A methionine on one strand of the target offers a flexible, nonpolar side chain to both the loops and the framework of a nanobody. The target is the UPAR/Ly6 domain of mouse phospholipase A2 inhibitor and Ly6/PLAUR domain-containing protein. All structures and binding outcomes described here are computational predictions, and none comes from an assay.

Target sequence: LTCEVCKGSGHTCSGKMKTCEDGKDACVVLVSESSTKGRKSVNTFKACMKYKDCYSGFVSTTMTPSDYMVSNAHCCQSDGCNSGSVPPPLN

Starting nanobody: QLQLVESGGGLVQAGGSMRLSCAASGFTKTYFMGWHRQAPGKQRELVAKIFMFIVLYDDSVKGRFTISRDNTKNTVYLQMNSLKVEDTAVYYCAAGVPHNGRLILYWGQGTQVTVSS

Structure prediction before any mutation:
């Protein structure tokens, strides 16, 4: 299995295609907006990972009044399937 | 029965190290695990978290603390190095389970970490 691998600030990233290590049978693209002590950051990740540990879809959580996370992710199991982007998490 | 059990806390001298563990039992899918802490008279604050492969630390602990997890034991760890008196707090483990677009958070009972000068 080959996946795009990158990390970038913002709602997309681009990187090289990489053959996944043994046991990593999925590709992921994830966009996350998080806030810690009122500091917001938006990051995109693309990586190989285990499919059983990969959650596709939107999630949101508020852990403390100043600490929240919203994300959207797509998990897939074909070569290069994470090369696109996902809609960014809203608000 | 869902349970989070912290261990490893105690008394340590400033500059020392300590490792916290949190075992999650009864959970089938935990995509989020993390550590928070609460000092006397303060609100609970984030220390470190893992969401899938994303790792994030509070600025006050970057370079000193390391979060990790062992999926085979369903356990999350916090390695705390170069401890400061300001790190004194009750440390809580958290686990999150996705449900209908939200992470439902479960919390442990907490373990006391006391750093003496």
């Amino acid at each position: 299995l080959t996946c795009e691998v990158c990390k970038g600030s913002g709602h997309t990233c681009s990187g090289k295609m990489k053959t996944c290590e043994d046991g990593k049978d999925a590709c992921v693209v994830l966009v996350s907006e998080s806030s810690t002590k009122g500091r917001k950051s938006v990051n995109t990740f693309k990586a190989c990972m285990k499919y059983k540990d990969c959650y596709s879809g939107f999630v949101s959580t508020t852990m403390t009044p100043s600490d929240y996370m919203v994300s959207n992710a797509h998990c897939c199991q074909s070569d290069g399937c994470n090369s696109g982007s996902v809609p960014p998490p809203l608000n | 029965q869902l349970q989070l059990v912290e261990s490893g806390g105690g008394l340590v001298q400033a500059g020392g190290s300590m490792r916290l563990s949190c075992a999650a039992s009864g959970f089938t899918k935990t995509y989020f695990m993390g550590w928070h802490r609460q000092a006397p008279g303060k609100q609970r604050e984030l220390v470190a978290k893992i969401f899938m492969f994303i790792v994030l630390y509070d600025d006050s602990v970057k370079g000193r603390f390391t979060i990790s997890r062992d999926n085979t034991k369903n356990t999350v760890y916090l390695q705390m190095n170069s401890l400061k008196v300001e790190d004194t707090a009750v440390y809580y483990c958290a686990a999150g389970v996705p449900h209908n677009g939200r992470l439902i958070l479960y919390w442990g009972q907490g373990t006391q970490v006391t750093v003496s000068s």

Numbering runs sequentially along each chain and follows no antibody scheme. The methionine is target Met63, met by binder Phe32, His36, Lys49 and Leu105. The binder's CDR2 loop covers a hydrophobic patch around target Leu30, Phe45 and Met49, while CDR3 pairs backbone to backbone with target Ser60. Each mutant is made from the current lead, initially the starting nanobody, and compared with it.

## Mutant 1

The predicted effect of Phe32→Tyr/Leu105→Phe is slightly reduced target engagement, and neither substitution is kept. Tyr32 loses the contact Phe32 makes with target Met63, whereas Phe105 still touches that methionine and adds target Thr61. Either substitution could be responsible.

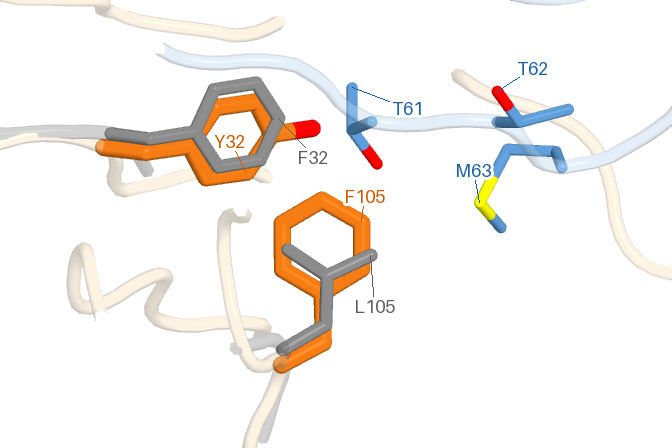
Phe32→Tyr/Leu105→Phe, with old side chains in gray, new ones in orange, and target Thr61, Thr62 and Met63 in blue. Dashes in these pictures mark polar contacts in a single prediction; the description keeps to bonds found in a majority of the models.

## Mutant 2

Should the binder carry Tyr31→Phe/Ile54→Met/Leu105→Met, its affinity is expected to hold steady. Phe31 keeps the tyrosine's partners, target Asp53, Cys54 and Tyr55. Met54 adds target Ser32 and Met105 adds target Thr61, but binder Phe53 loses target Met49. The current lead stays.

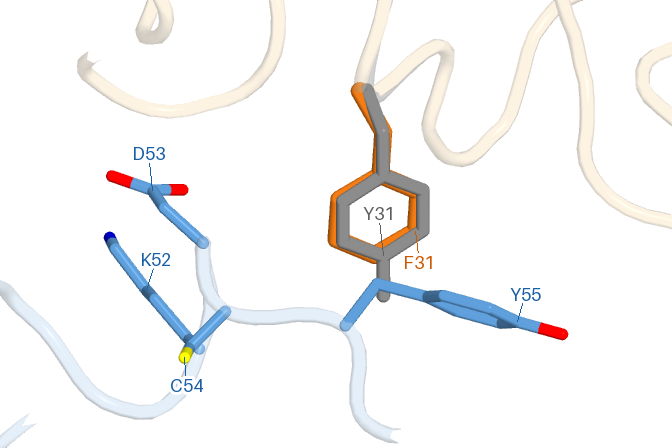
Tyr31→Phe beside target Lys52, Asp53, Cys54 and Tyr55.

## Mutant 3

The Val55→Pro mutant's affinity is estimated to be close to that of the current lead. Neither residue touches the target consistently, and CDR2 appears to accept proline's constrained backbone. The substitution is not adopted.

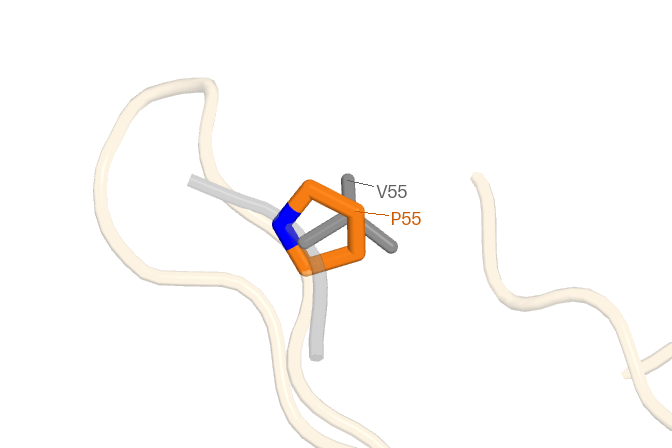
Val55→Pro, with no target residue near enough to be drawn.

## Mutant 4

With Phe53→Gly/Leu105→Phe, predicted engagement is greatly reduced, and the pair is discarded. The original residues rest on target Met49 and Met63, respectively, but the mutant cannot be placed reliably on the target. Glycine removes a hydrophobic side chain and loosens the backbone, a plausible cause that is not tested alone.

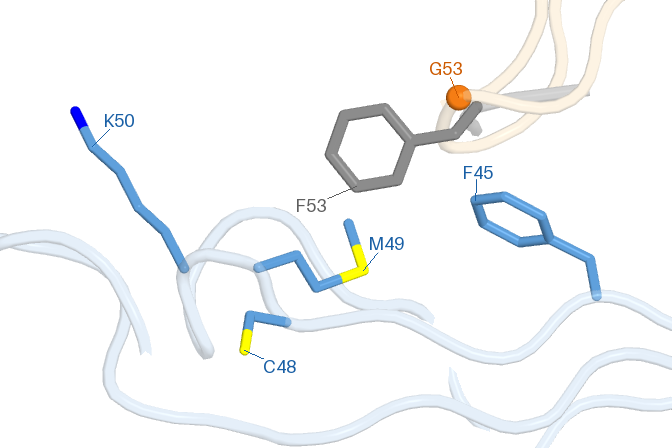
Phe53→Gly with target Phe45, Cys48, Met49 and Lys50.

## Mutant 5

If the binder carries Ile54→Phe/Asp58→Trp/Pro98→Met, its computed affinity falls steeply. In the current lead, which stays, Ile54 touches target Leu30 and Phe45, Asp58 forms a salt bridge with target Lys37, and Pro98 lies against target Tyr55. No dependable model of the new complex emerges, so added bulk and lost charge are only possible explanations.

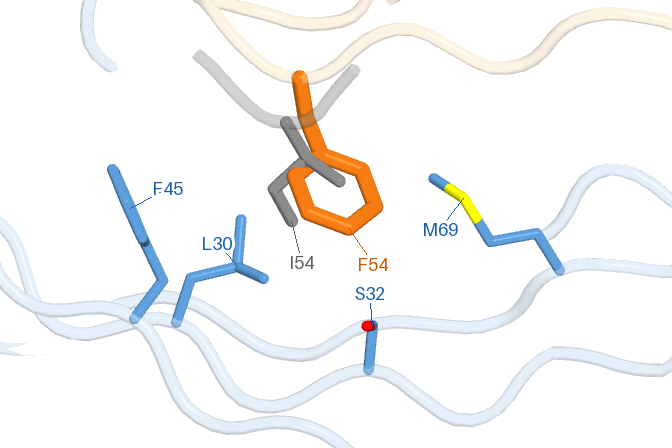
Ile54→Phe with target Leu30, Ser32, Phe45 and Met69.

## Mutant 6

The affinity of Phe53→Leu/Ile54→Met/Leu105→Met is estimated to be higher, and this mutant becomes the current lead. Leu53 keeps target Met49 and also reaches target Phe45. Met54 shifts from target Leu30 and Phe45 to Ser32, while Met105 only grazes target Thr61 and Met63.

Both methionines also occur in the neutral mutant 2, which suggests that leucine fits this patch better than a flat ring does. The inference is tentative, because the two mutants differ at position 31 as well.

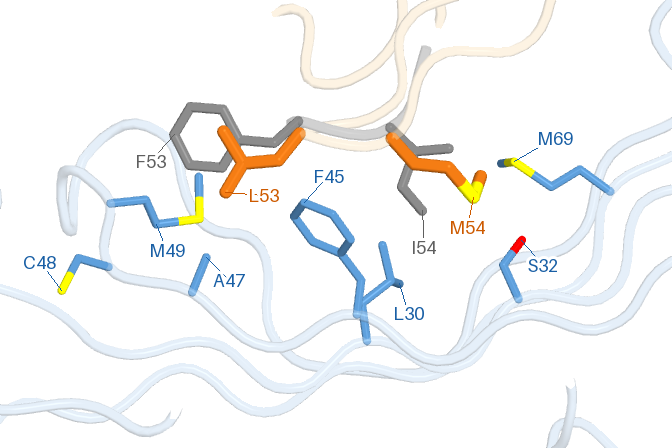
Phe53→Leu/Ile54→Met among target Leu30, Ser32, Phe45 and Met49.

## Mutant 7

Phe32→Tyr/Phe51→Leu improves predicted engagement, and both substitutions are carried forward. Tyr32 retains target Met63 and adds Met69. The smaller Leu51 keeps target Met69 but gives up Leu30 and Val59. Meanwhile, binder Tyr31 leaves target Asp53 and Cys54 to touch Val59 and hydrogen-bond to Ser71.

Removing the ring at position 51 may make room for both tyrosines. Tyr32 has no stable partner in mutant 1, so its role seems to depend on its neighbours.

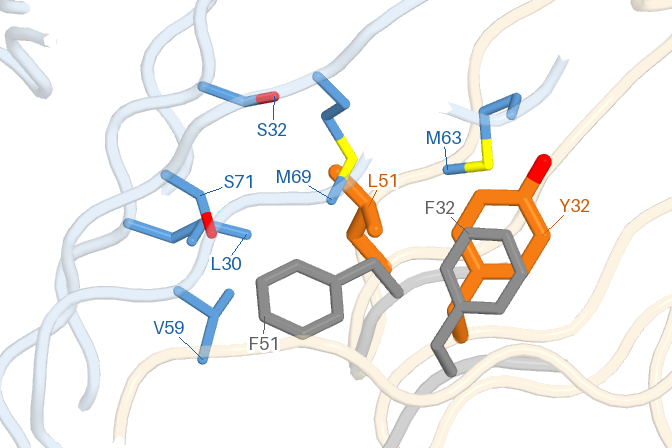
Phe32→Tyr/Phe51→Leu with target Leu30, Val59, Met63, Met69 and Ser71.

## Mutant 8

Should the binder carry Gly101→Val, its modelled affinity stays about level. Valine preserves the backbone hydrogen bond to target Ser60 and adds contact with target Phe58. Losses elsewhere, including the bond from binder Lys49 to target Ser34, may offset this. Glycine is retained.

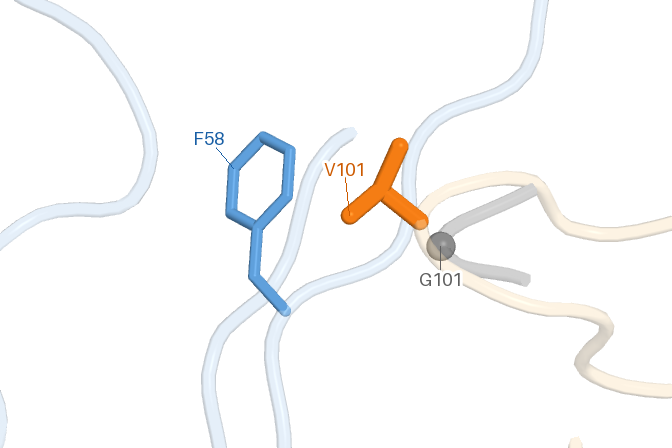
Gly101→Val beside target Phe58.

## Mutant 9

The Tyr31→Phe mutant is estimated to bind slightly more tightly, and becomes the current lead. The ring gives up its hydrogen bond to target Ser71 and instead lies against that serine, adding target Leu30 and Met69 while keeping Tyr55 and Val59. These largely nonpolar surroundings probably suit a ring without a hydroxyl. In mutant 2, the same substitution faces a different, more polar set of partners.

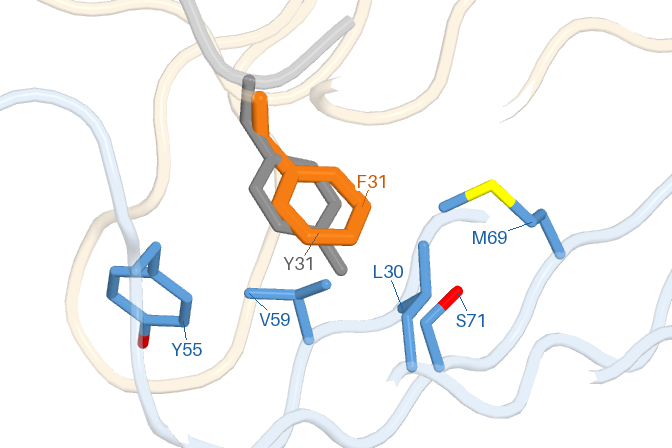
Tyr31→Phe among target Leu30, Tyr55, Val59, Met69 and Ser71.

## Mutant 10

Phe31→Tyr/Pro98→Ile leaves predicted engagement comparable to that of the current lead and is not kept. Tyr31 regains its bond to target Ser71 but loses Leu30 and Met69. Ile98 touches target Tyr55 and Val59 just as proline does, suggesting that another aliphatic side chain can serve here.

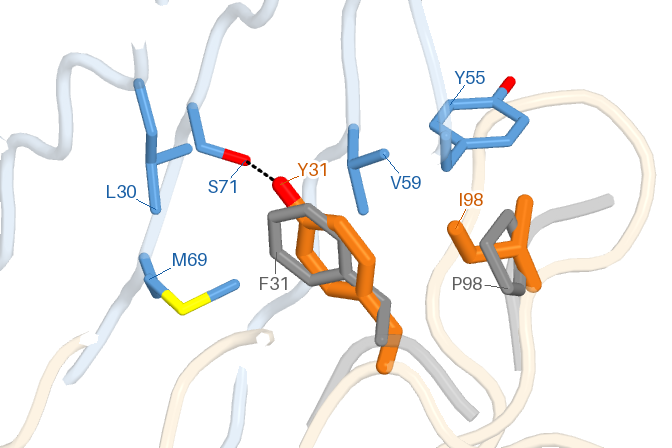
Phe31→Tyr/Pro98→Ile with target Leu30, Tyr55, Val59, Met69 and Ser71.

## Mutant 11

If the binder takes Met105→Leu, little change in affinity is expected. Both nonpolar side chains rest on target Met63. Methionine stays, though their apparent equivalence makes position 105 a less likely source of the gain in mutant 6.

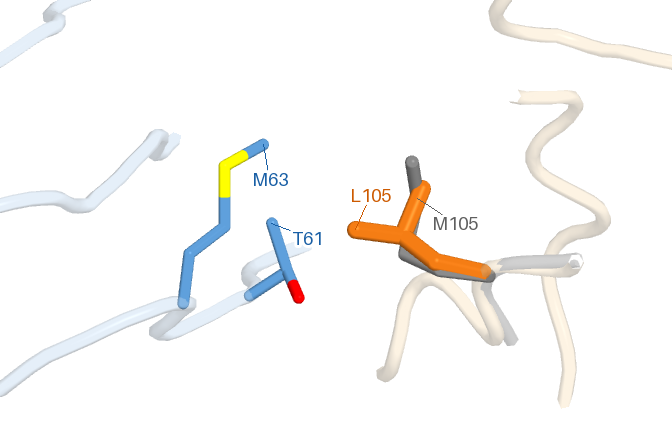
Met105→Leu beside target Thr61 and Met63.

## Mutant 12

The estimated affinity of Met54→Trp/Asp58→Tyr is far below that of the current lead, and the pair is rejected. Trp54 keeps methionine's partners, target Leu30, Asn43 and Phe45, and adds Thr44. Tyr58 hydrogen-bonds to target Thr36, which aspartate only brushes.

These local gains do not explain the result. The larger rings may displace the binder, since its hydrogen bonds to target Ser34 and Cys54 disappear.

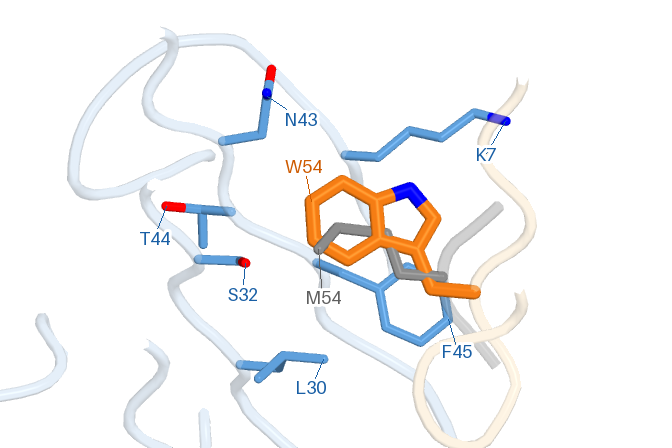
Met54→Trp with target Leu30, Asn43, Thr44 and Phe45.

## Mutant 13

Lys29→Arg has little computed effect on engagement, so lysine remains. Lysine hydrogen-bonds to the backbone of target Lys52 and Cys54 and touches Asp53. Arginine, also a positively charged hydrogen-bond donor, keeps only the bond to target Lys52, so the other contacts appear dispensable.

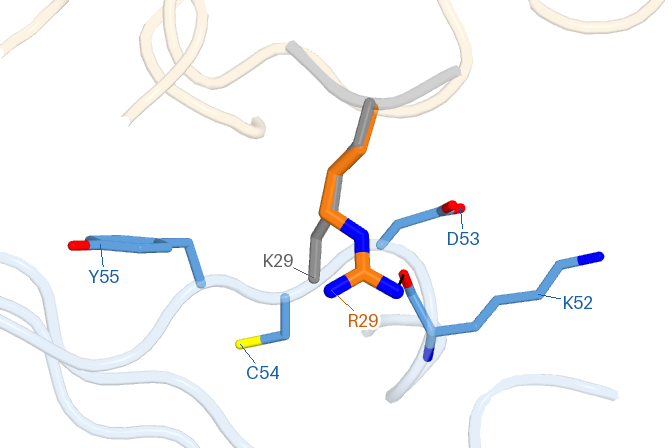
Lys29→Arg beside target Lys52, Asp53, Cys54 and Tyr55.

## Mutant 14

Should the binder carry Thr30→Ile/Val55→Pro, its affinity is predicted to stay much the same. Neither residue at position 30 has a lasting target contact. Position 55 now hydrogen-bonds to target Lys7 through its backbone, and proline preserves that bond. Neither substitution is adopted.

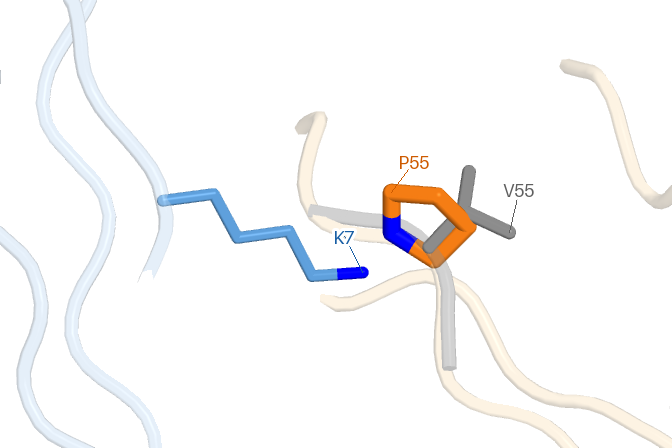
Val55→Pro beside target Lys7.

## Mutant 15

The Lys29→Ile/Pro98→Ser mutant's affinity is estimated to be much lower than that of the current lead, which stays. Ile29 loses lysine's contacts with target Lys52, Asp53 and Cys54. The small, polar Ser98 keeps target Val59 but loses Tyr55. Binder Phe31 also parts from target Leu30, Met69 and Ser71, suggesting a wider disturbance that either substitution could cause.

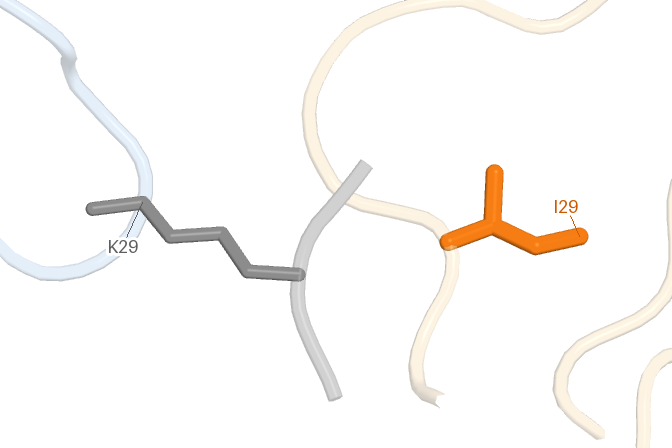
Lys29→Ile, with the old binder laid onto the new pose and no target residue close enough to be drawn.

## Mutant 16

With Lys29→Ser/Val55→Pro, modelled engagement is comparable to that of the current lead, and the pair is not kept. Ser29 loses lysine's contacts, Pro55 maintains the backbone bond to target Lys7, and binder Asn71 gains a possibly compensating hydrogen bond to target Asp53. Losing lysine alone therefore seems insufficient to explain mutant 15, leaving Ile29 itself, Ser98 or their combination as candidates.

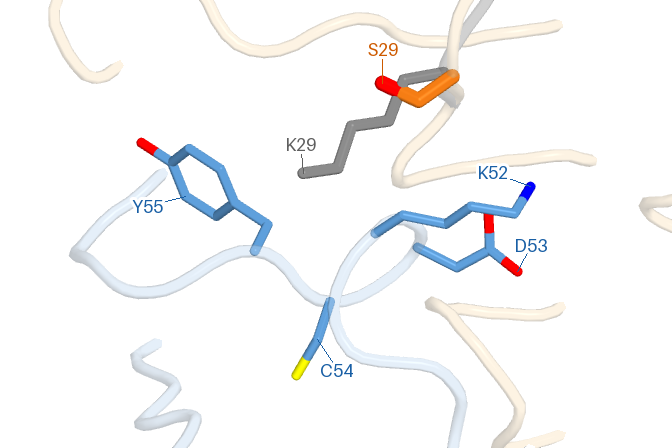
Lys29→Ser with target Lys52, Asp53, Cys54 and Tyr55.

## Mutant 17

If the binder carries Lys29→His/Leu53→Ile/Met105→Tyr, its affinity is expected to fall sharply, and the mutant is set aside. His29 keeps the bond to target Lys52 but not Cys54. Ile53 adds target Val28 to Phe45 and Met49, and Tyr105 leaves target Met63 for Thr61. As in mutant 15, binder Phe31 loses target Leu30, Met69 and Ser71. That shift may underlie the decline, but it cannot be assigned to one substitution.

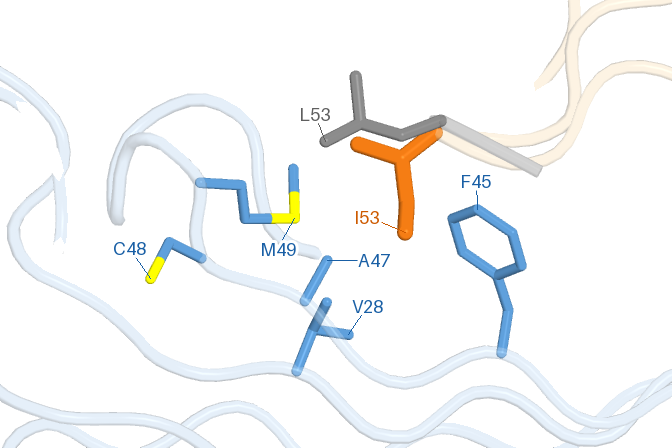
Leu53→Ile among target Val28, Phe45 and Met49.

## What the target wants

The best design overall is mutant 9, whose predicted binding is far better than that of the starting nanobody. It carries Tyr31→Phe/Phe32→Tyr/Phe51→Leu/Phe53→Leu/Ile54→Met/Leu105→Met.

Final sequence: QLQLVESGGGLVQAGGSMRLSCAASGFTKTFYMGWHRQAPGKQRELVAKILMLMVLYDDSVKGRFTISRDNTKNTVYLQMNSLKVEDTAVYYCAAGVPHNGRLIMYWGQGTQVTVSS

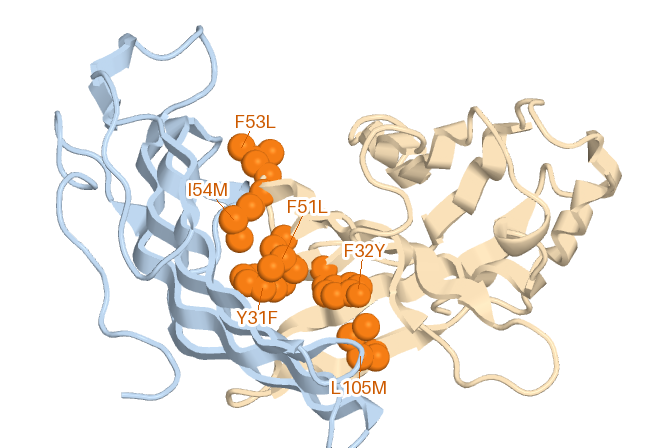
The final complex, with the target in pale blue, the binder in pale orange, and side chains that differ from the start as orange spheres.

The predictions favor a closely fitted, mostly nonpolar surface against the target's strands. In CDR1, they slightly prefer phenylalanine at position 31, where it can reach target Leu30, Tyr55, Val59 and Met69. They favor Tyr32, against target Met63 and Met69, when it is paired with the smaller Leu51. In CDR2, medium-sized Leu53 and Met54 suit the patch formed by target Leu30, Phe45 and Met49.

In CDR3, proline or isoleucine serves at position 98, and methionine or leucine at 105. Binder Gly101 and Leu103 pair with the backbone of target Ser60, and framework Glu45 and Asp59 form salt bridges with target Lys37 and Arg39, although the need for these interactions is untested. Position 29 accepts arginine or serine, 30 isoleucine, 55 proline and 101 valine, all without predicted gain.

The predictions disfavor combinations that place glycine at 53, aromatic residues at both 54 and 58, an aromatic residue at 105, or isoleucine at 29 with serine at 98. None of these substitutions is tested alone. Overall, they favor keeping the hydrophobic centre of the interface seated over simply enlarging side chains to add contacts.